A lysine on one of the target's helices sits at the heart of this site, ringed by aromatic, aliphatic and acidic side chains from an antibody Fv. The target is a UPF0033 domain-containing protein from Flammeovirga, possibly just one domain of it.

Target sequence: MESPELKKLDCSSLNCPMPIVKIAKAIKTMEIGEQVEVVATDPAFKADVEAWIRKTGHKMISFVEEGKSKTTVIEKTK

Starting Fv: VH: QVQLVQSGAEVKKPGSSVKVSCKASGYTLSNGYIEWVRQAPGQGLEWMGIILPIVGETDYNQRFKGRVTITADESTSTAYMELSSLRSEDTAVYYCARHLLGSRLGLDLWGQGTLVTVSS VL: DIVMTQTPLSLSVTPGQPASISCRSSQSLVGSNGYSYLHWYLQKPGQSPQLLIYEVSNRFSGVPDRFSGSGSGTDFTLKISRVEAEDVGVYYCMQDSHQPVTFGQGTKLEIK

Folding the sequences together gives this model.
């Protein structure tokens, strides 16, 4: 009944391009179908991660903003 | 000046490989992606693949996957595209182009192109 | 793969007259974020392609205002309000909304 534990990345102290670097490195270690939750505060993060998703073909499951905090869940598709 | 400068034209035999270089100057290679596009004589544009040099992450057009390898060397600000098992239909001008991280501009800077001629 | 279909494939225009180029995609280019990453490029004779219009309707820096883009979903248009001699070349639409990136066949613009 319990879901597998969701991998989490904290990028909240990082600026462009480092959140994308951290996500890309994490995705390399994951299995296809696994998900990672990423938290960032860099103003450029939404644009960067959206471009990265388009370029890589991975799946953005969600994107939520609360104040300066930006949380996205990404699924590895290949 | 901000530019992408590619290696010179090459003449190759079928079955061989070619490696085209693309040197970035006037900007930091690690601030974006390098994408490769080719154009056969008198034909349109065909996207080949992409690299994010800061981490070495690549993706390829499935049409070329298995024959194309894209790499980058941050220390020389240079990206490379290698195409193996060349055929006559691979005769084309090969372009590198950049897409900056965070940008919605698409491919805003292109190299001058490298003609690769495949003939026996 | 998304097929991008341009019409016409060739266009001969008297200087000072308008020109219009259509680009149609085989699927919607509207991504989950609401954006359409449809771009227009010009390849002048003997040159590399250069960006004209990004994200459907935005002119790239330095592009004259006689160039404009419009459209949504699957149908897009590039317009040149008054064609000049320097506009000669091949125009391509490109989609970057879906992998792999694909281009239209090109529209050759000539002055008559």

All structures and outcomes here are computed, and none has been checked by experiment. Numbering runs sequentially along each chain. Binder residues carry VH or VL, and all others belong to the target, including that lysine, K55. Each round edits the parent sequence, the best design so far.

## Round 1

What happens when VH E35D is paired with VL D96N?

Predicted affinity falls, and no reliable pose emerges. In the parent sequence, VH E35 forms a salt bridge with K55, and VL D96 with R54 and K55. Shortening one acid and neutralizing the other probably weakens this network.

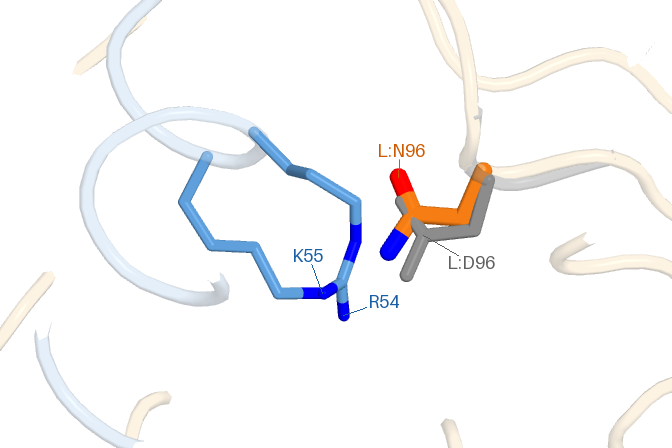
VL D96N is overlaid on the earlier pose, with the old side chain gray, the new one orange, and target R54 and K55 blue. The close-ups each come from a single predicted structure, whose polar contacts are dashed; the text goes by what most predictions agree on, which may be fewer bonds.

## Round 2

How does VH G102K, in CDR-H3, fare?

The modelled interface improves greatly, and the edit is kept. Lysine retains glycine's backbone hydrogen bond to D48 and adds packing against C16 and A44, suggesting that its long hydrocarbon stem fills vacant space. VH L101 also reaches C16, while VH V55 loses K25.

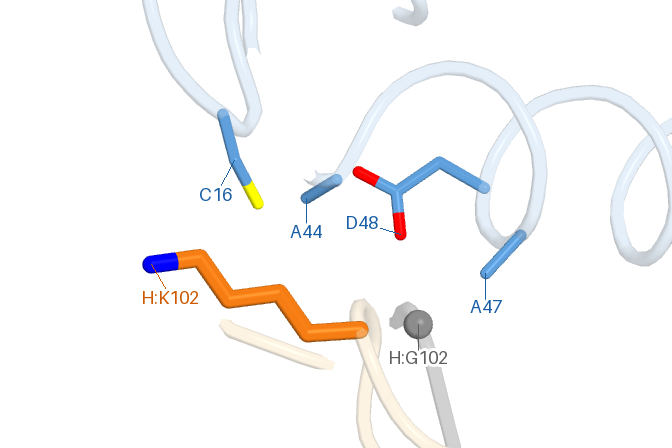
VH G102K is shown with C16, A44, A47 and D48.

## Round 3

What follows from VH V55P with VL Y37H?

Predicted affinity drops steeply. The valine had rested against helical V21 and A24, and the tyrosine had hydrogen-bonded and packed with R54. The variant cannot be placed confidently; proline may distort CDR-H2, or histidine may fall short of R54.

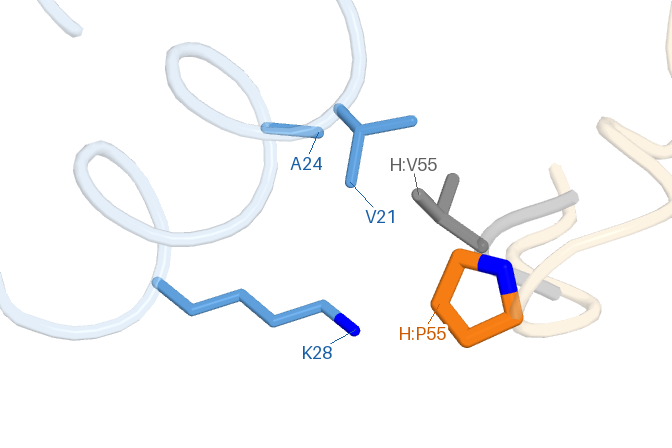
VH V55P is laid onto the earlier pose beside V21, A24 and K28.

## Round 4

What does VL D96R do in CDR-L3?

It is predicted to be very harmful, and leaves the pose uncertain. Aspartate paired with R54 and K55, so arginine likely replaces attraction with repulsion.

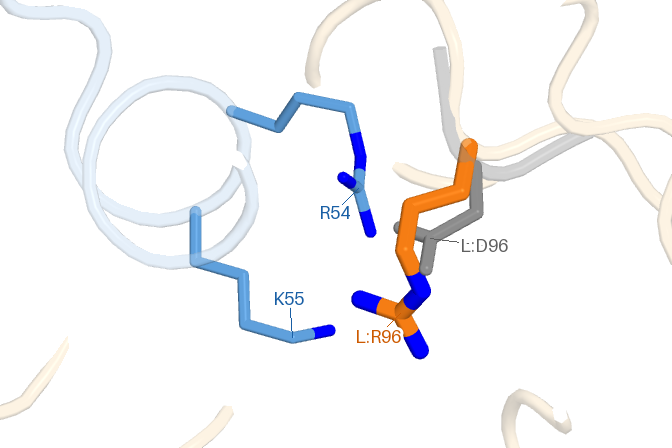
VL D96R is superimposed on the earlier pose near R54 and K55.

## Round 5

How does the design respond to VH K102G plus VL Q99N?

The modelled interface deteriorates sharply. Glycine gives up C16 and A44, and VH L101 loses C16. Asparagine keeps glutamine's hydrogen bond to the K55 backbone, though not its packing. Given round 2, removing the lysine probably explains much of the loss.

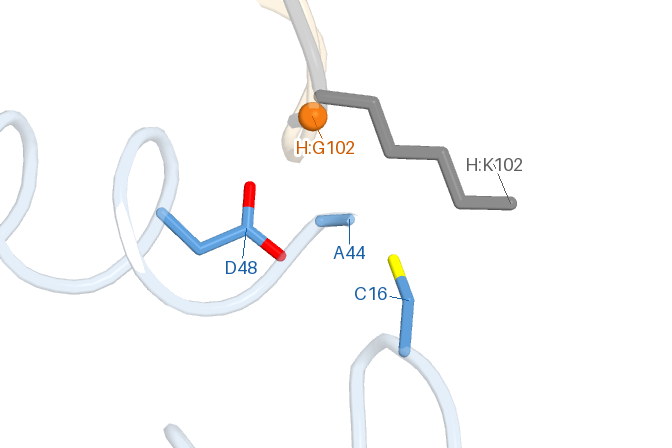
VH K102G appears with C16, A44 and D48.

## Round 6

What about VL Q99V alone?

Predicted affinity falls. Valine still lies against K55, but its nonpolar side chain cannot make glutamine's hydrogen bond to that residue's backbone, which is the likely cost.

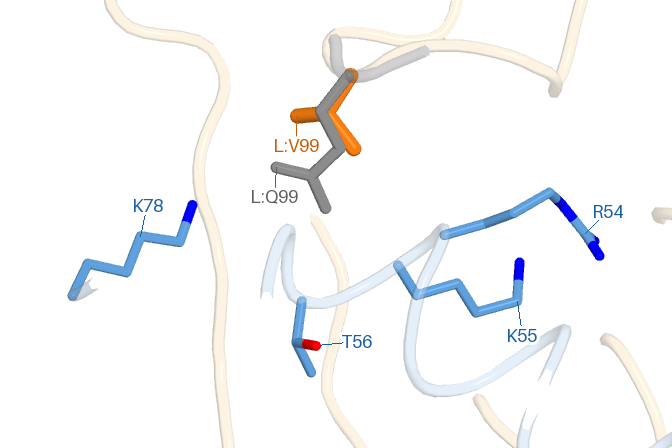
VL Q99V is drawn with R54, K55, T56 and K78.

## Round 7

Where do VH Y33F and VL S97P lead?

Together they are predicted to be very harmful, with no dependable pose. The tyrosine had packed against K55, while the serine only grazed R54. Either the missing tyrosine hydroxyl or proline's constraint on CDR-L3 could be responsible.

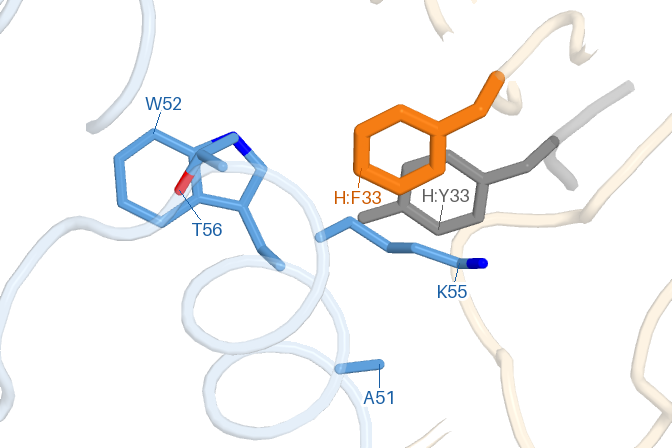
VH Y33F is shown with A51, W52, K55 and T56.

## Round 8

What comes of combining VH R104Y and VL Y35R?

Predicted affinity rises, and both edits enter the parent sequence. Neither old residue engaged the target consistently. Now the CDR-H3 tyrosine covers the small helical residue A47, and the CDR-L1 arginine forms a salt bridge with E50. Either or both may supply the gain.

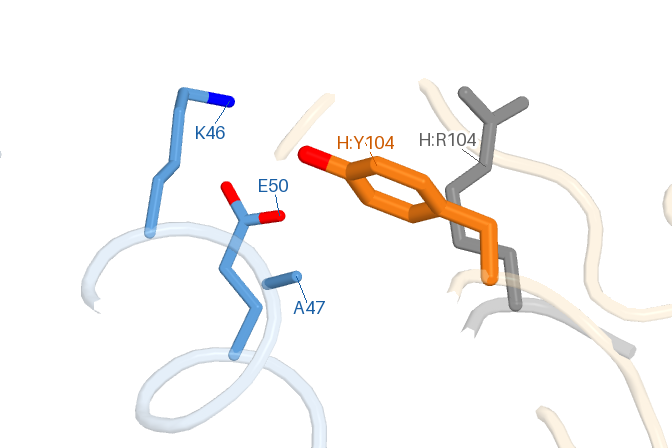
VH R104Y appears beside K46, A47 and E50.

## Round 9

Does VH L101F change anything?

It is predicted to be harmless but no better, so leucine stays. Phenylalanine keeps the contacts with C16, P17 and D48 and adds I20. Either hydrophobic side chain seems adequate for this patch.

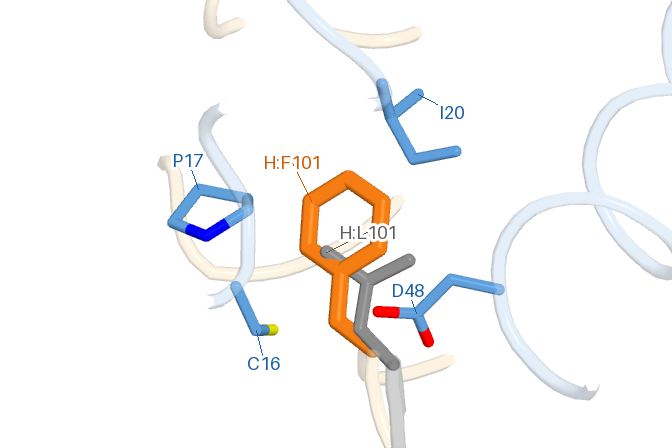
VH L101F is drawn with C16, P17, I20 and D48.

## Round 10

How do VL D96F and VL Q99D fare together?

Predicted affinity plunges, and the model finds no convincing pose. Phenylalanine cannot reproduce the salt bridges to R54 and K55. The new aspartate, replacing a glutamine that bonded to the K55 backbone, apparently cannot stand in for the lost acid.

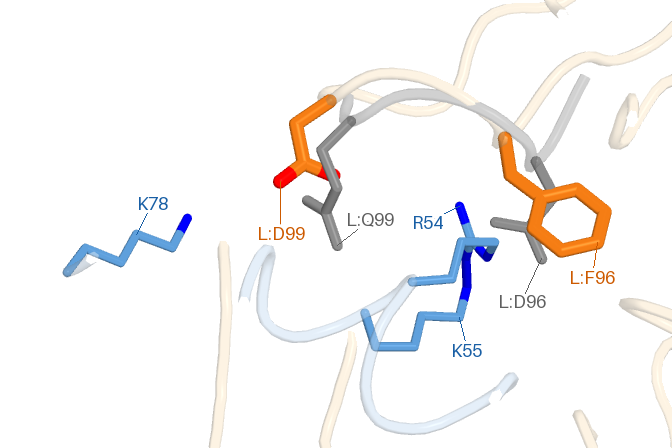
VL D96F and VL Q99D are shown with R54, K55 and K78.

## Round 11

What is the effect of VH Y104L with VL S97E?

The modelled interface deteriorates greatly. Leucine only brushes A47, where tyrosine had packed, while glutamate stays as marginal to R54 as serine was. Losing the ring is a plausible cause, but the glutamate cannot be ruled out.

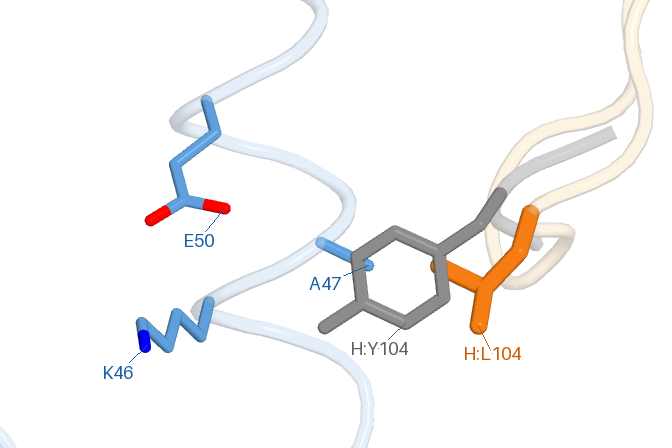
VH Y104L appears with K46, A47 and E50.

## Round 12

And if VH V55L accompanies VH Y104A?

Predicted affinity falls a long way. Leucine preserves valine's packing against V21 and A24, whereas alanine loses hold of A47. This again suggests that the tyrosine matters, without isolating it.

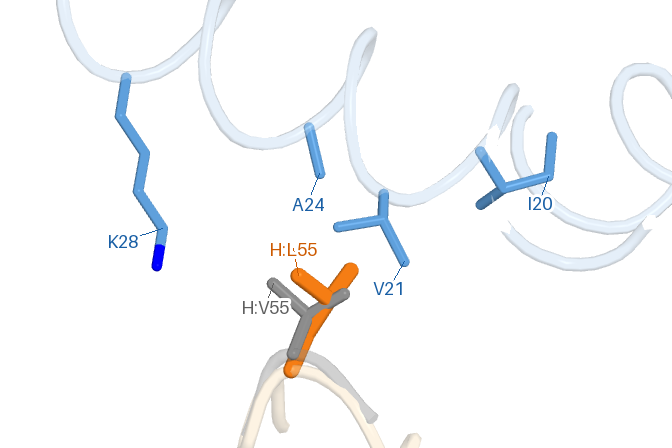
VH V55L is drawn with I20, V21, A24 and K28.

## Round 13

How does CDR-H3 take VH K102L and VH S103I?

The pair is predicted to be very harmful, leaving no trustworthy pose. Lysine had engaged C16, A44 and D48, while serine skimmed A47. Branched side chains may fit this stretch of loop poorly.

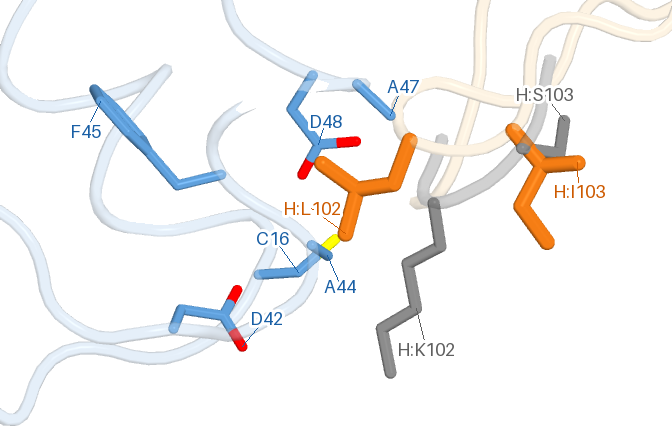
VH K102L and VH S103I are overlaid on the earlier pose with C16, D42, A44, F45, A47 and D48.

## Round 14

What results from VH S30G plus VH L101D?

The modelled interface deteriorates severely. Glycine, like serine, hardly reaches P17, but aspartate abandons leucine's contacts with C16, P17 and D48, and VH K102 loses A44 and D48. An acid probably suits neither the nonpolar patch nor nearby D48. New hydrogen bonds from VH V55 to K28 and VH H99 to K55 do not compensate.

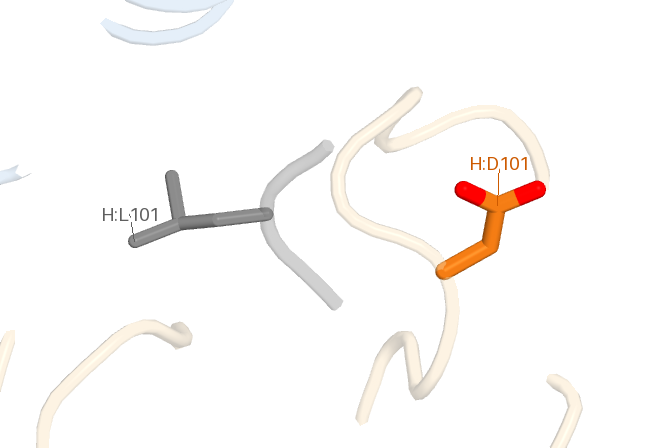
VH L101D is shown with the old binder laid onto the new pose and no target residue near enough to draw.

## Round 15

What does VH I50N do in CDR-H2?

Predicted affinity declines. Isoleucine packed against K55, which asparagine scarcely reaches. The lysine's hydrocarbon stem seems to prefer a nonpolar neighbour here.

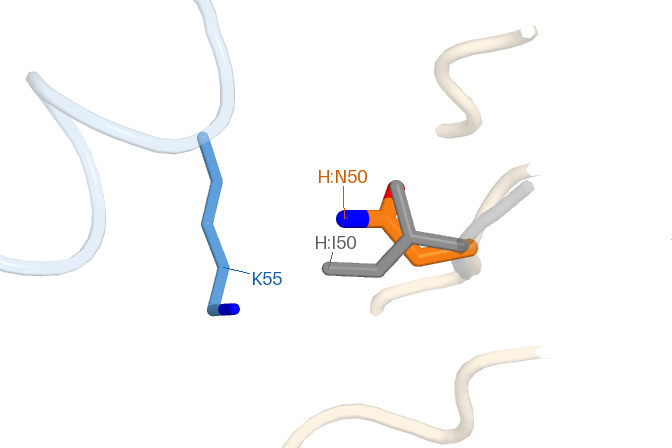
VH I50N appears beside K55.

## Round 16

How do VH N31M and VL S97T turn out?

They are predicted to be helpful, and both are carried forward. Asparagine had no stable contact, whereas methionine reaches from CDR-H1 onto the loop residues C16 and P17. Threonine, like serine, merely grazes R54. The new nonpolar packing is the likelier explanation, though neither edit is tested alone.

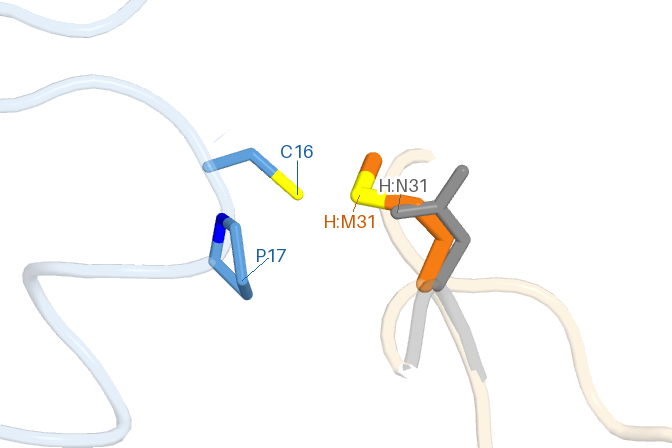
VH N31M is drawn with C16 and P17.

## Round 17

Does VH H99Y shift the balance?

Predicted affinity holds about level, and the parent sequence keeps histidine. Tyrosine preserves the packing against K55 and adds a hydrogen bond to R54. The contacts do not explain why this brings no gain.

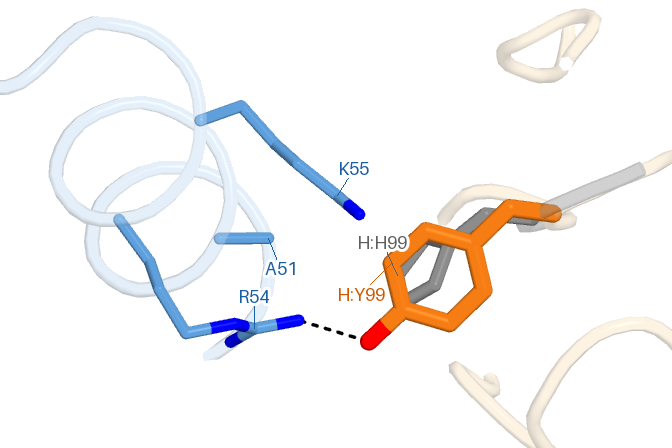
VH H99Y is shown with A51, R54 and K55.

## Round 18

What happens with VH L52W and VH H99D?

Predicted affinity falls sharply. Tryptophan packs against I20, V21 and W52, where leucine made little contact, and aspartate trades histidine's packing for a salt bridge with K55. VH V55 gains K25 and K28, and VH D59 pairs with K78. However, VH M31 loses C16 and P17, and VH L101 loses C16, so a weaker grip on that loop may outweigh the additions.

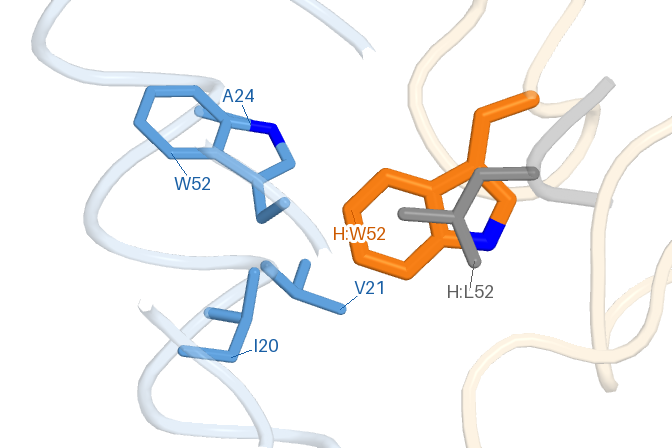
VH L52W appears with I20, V21, A24 and W52.

## What the target wants

The best design comes from round 16. It carries VH N31M, VH G102K, VH R104Y, VL Y35R and VL S97T, and its confidently modelled interface is far better than the starting one.

Final Fv: VH: QVQLVQSGAEVKKPGSSVKVSCKASGYTLSMGYIEWVRQAPGQGLEWMGIILPIVGETDYNQRFKGRVTITADESTSTAYMELSSLRSEDTAVYYCARHLLKSYLGLDLWGQGTLVTVSS VL: DIVMTQTPLSLSVTPGQPASISCRSSQSLVGSNGRSYLHWYLQKPGQSPQLLIYEVSNRFSGVPDRFSGSGSGTDFTLKISRVEAEDVGVYYCMQDTHQPVTFGQGTKLEIK

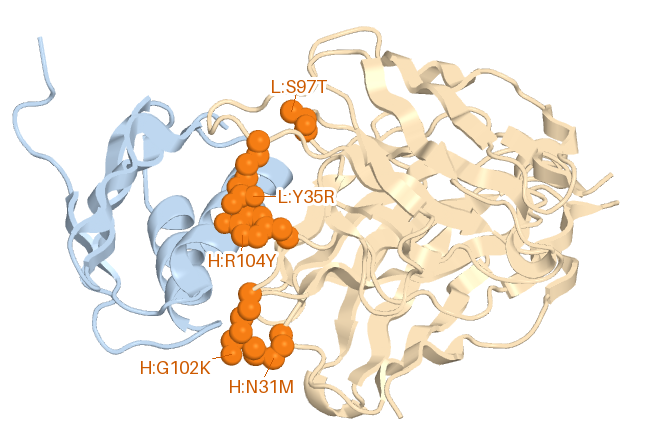
The whole complex shows the target in pale blue, the binder in pale orange, and side chains changed from the start as orange spheres.

The predictions favor acids at VH E35 and VL D96 facing the basic R54 and K55 patch, with VH Y33, VH I50 and a ring at VH 99 enclosing the lysine. They prefer glutamine to valine at VL 99. Nonpolar VH I54 and VH V55 cover the helix around V21.

Around C16 and P17, they favor hydrocarbon packing: lysine at VH 102, the clearest single gain, leucine or phenylalanine at VH 101, and probably methionine at VH 31. Paired edits also support tyrosine at VH 104 over A47 and arginine at VL 35 opposite E50.

They disfavor removing or reversing the charge at VL 96, putting polar residues at VH 50 or probably VH 101, and, less certainly, introducing proline at VH 55 or VL 97. Extra contacts elsewhere appear to be a poor trade for losing hold of C16 and P17.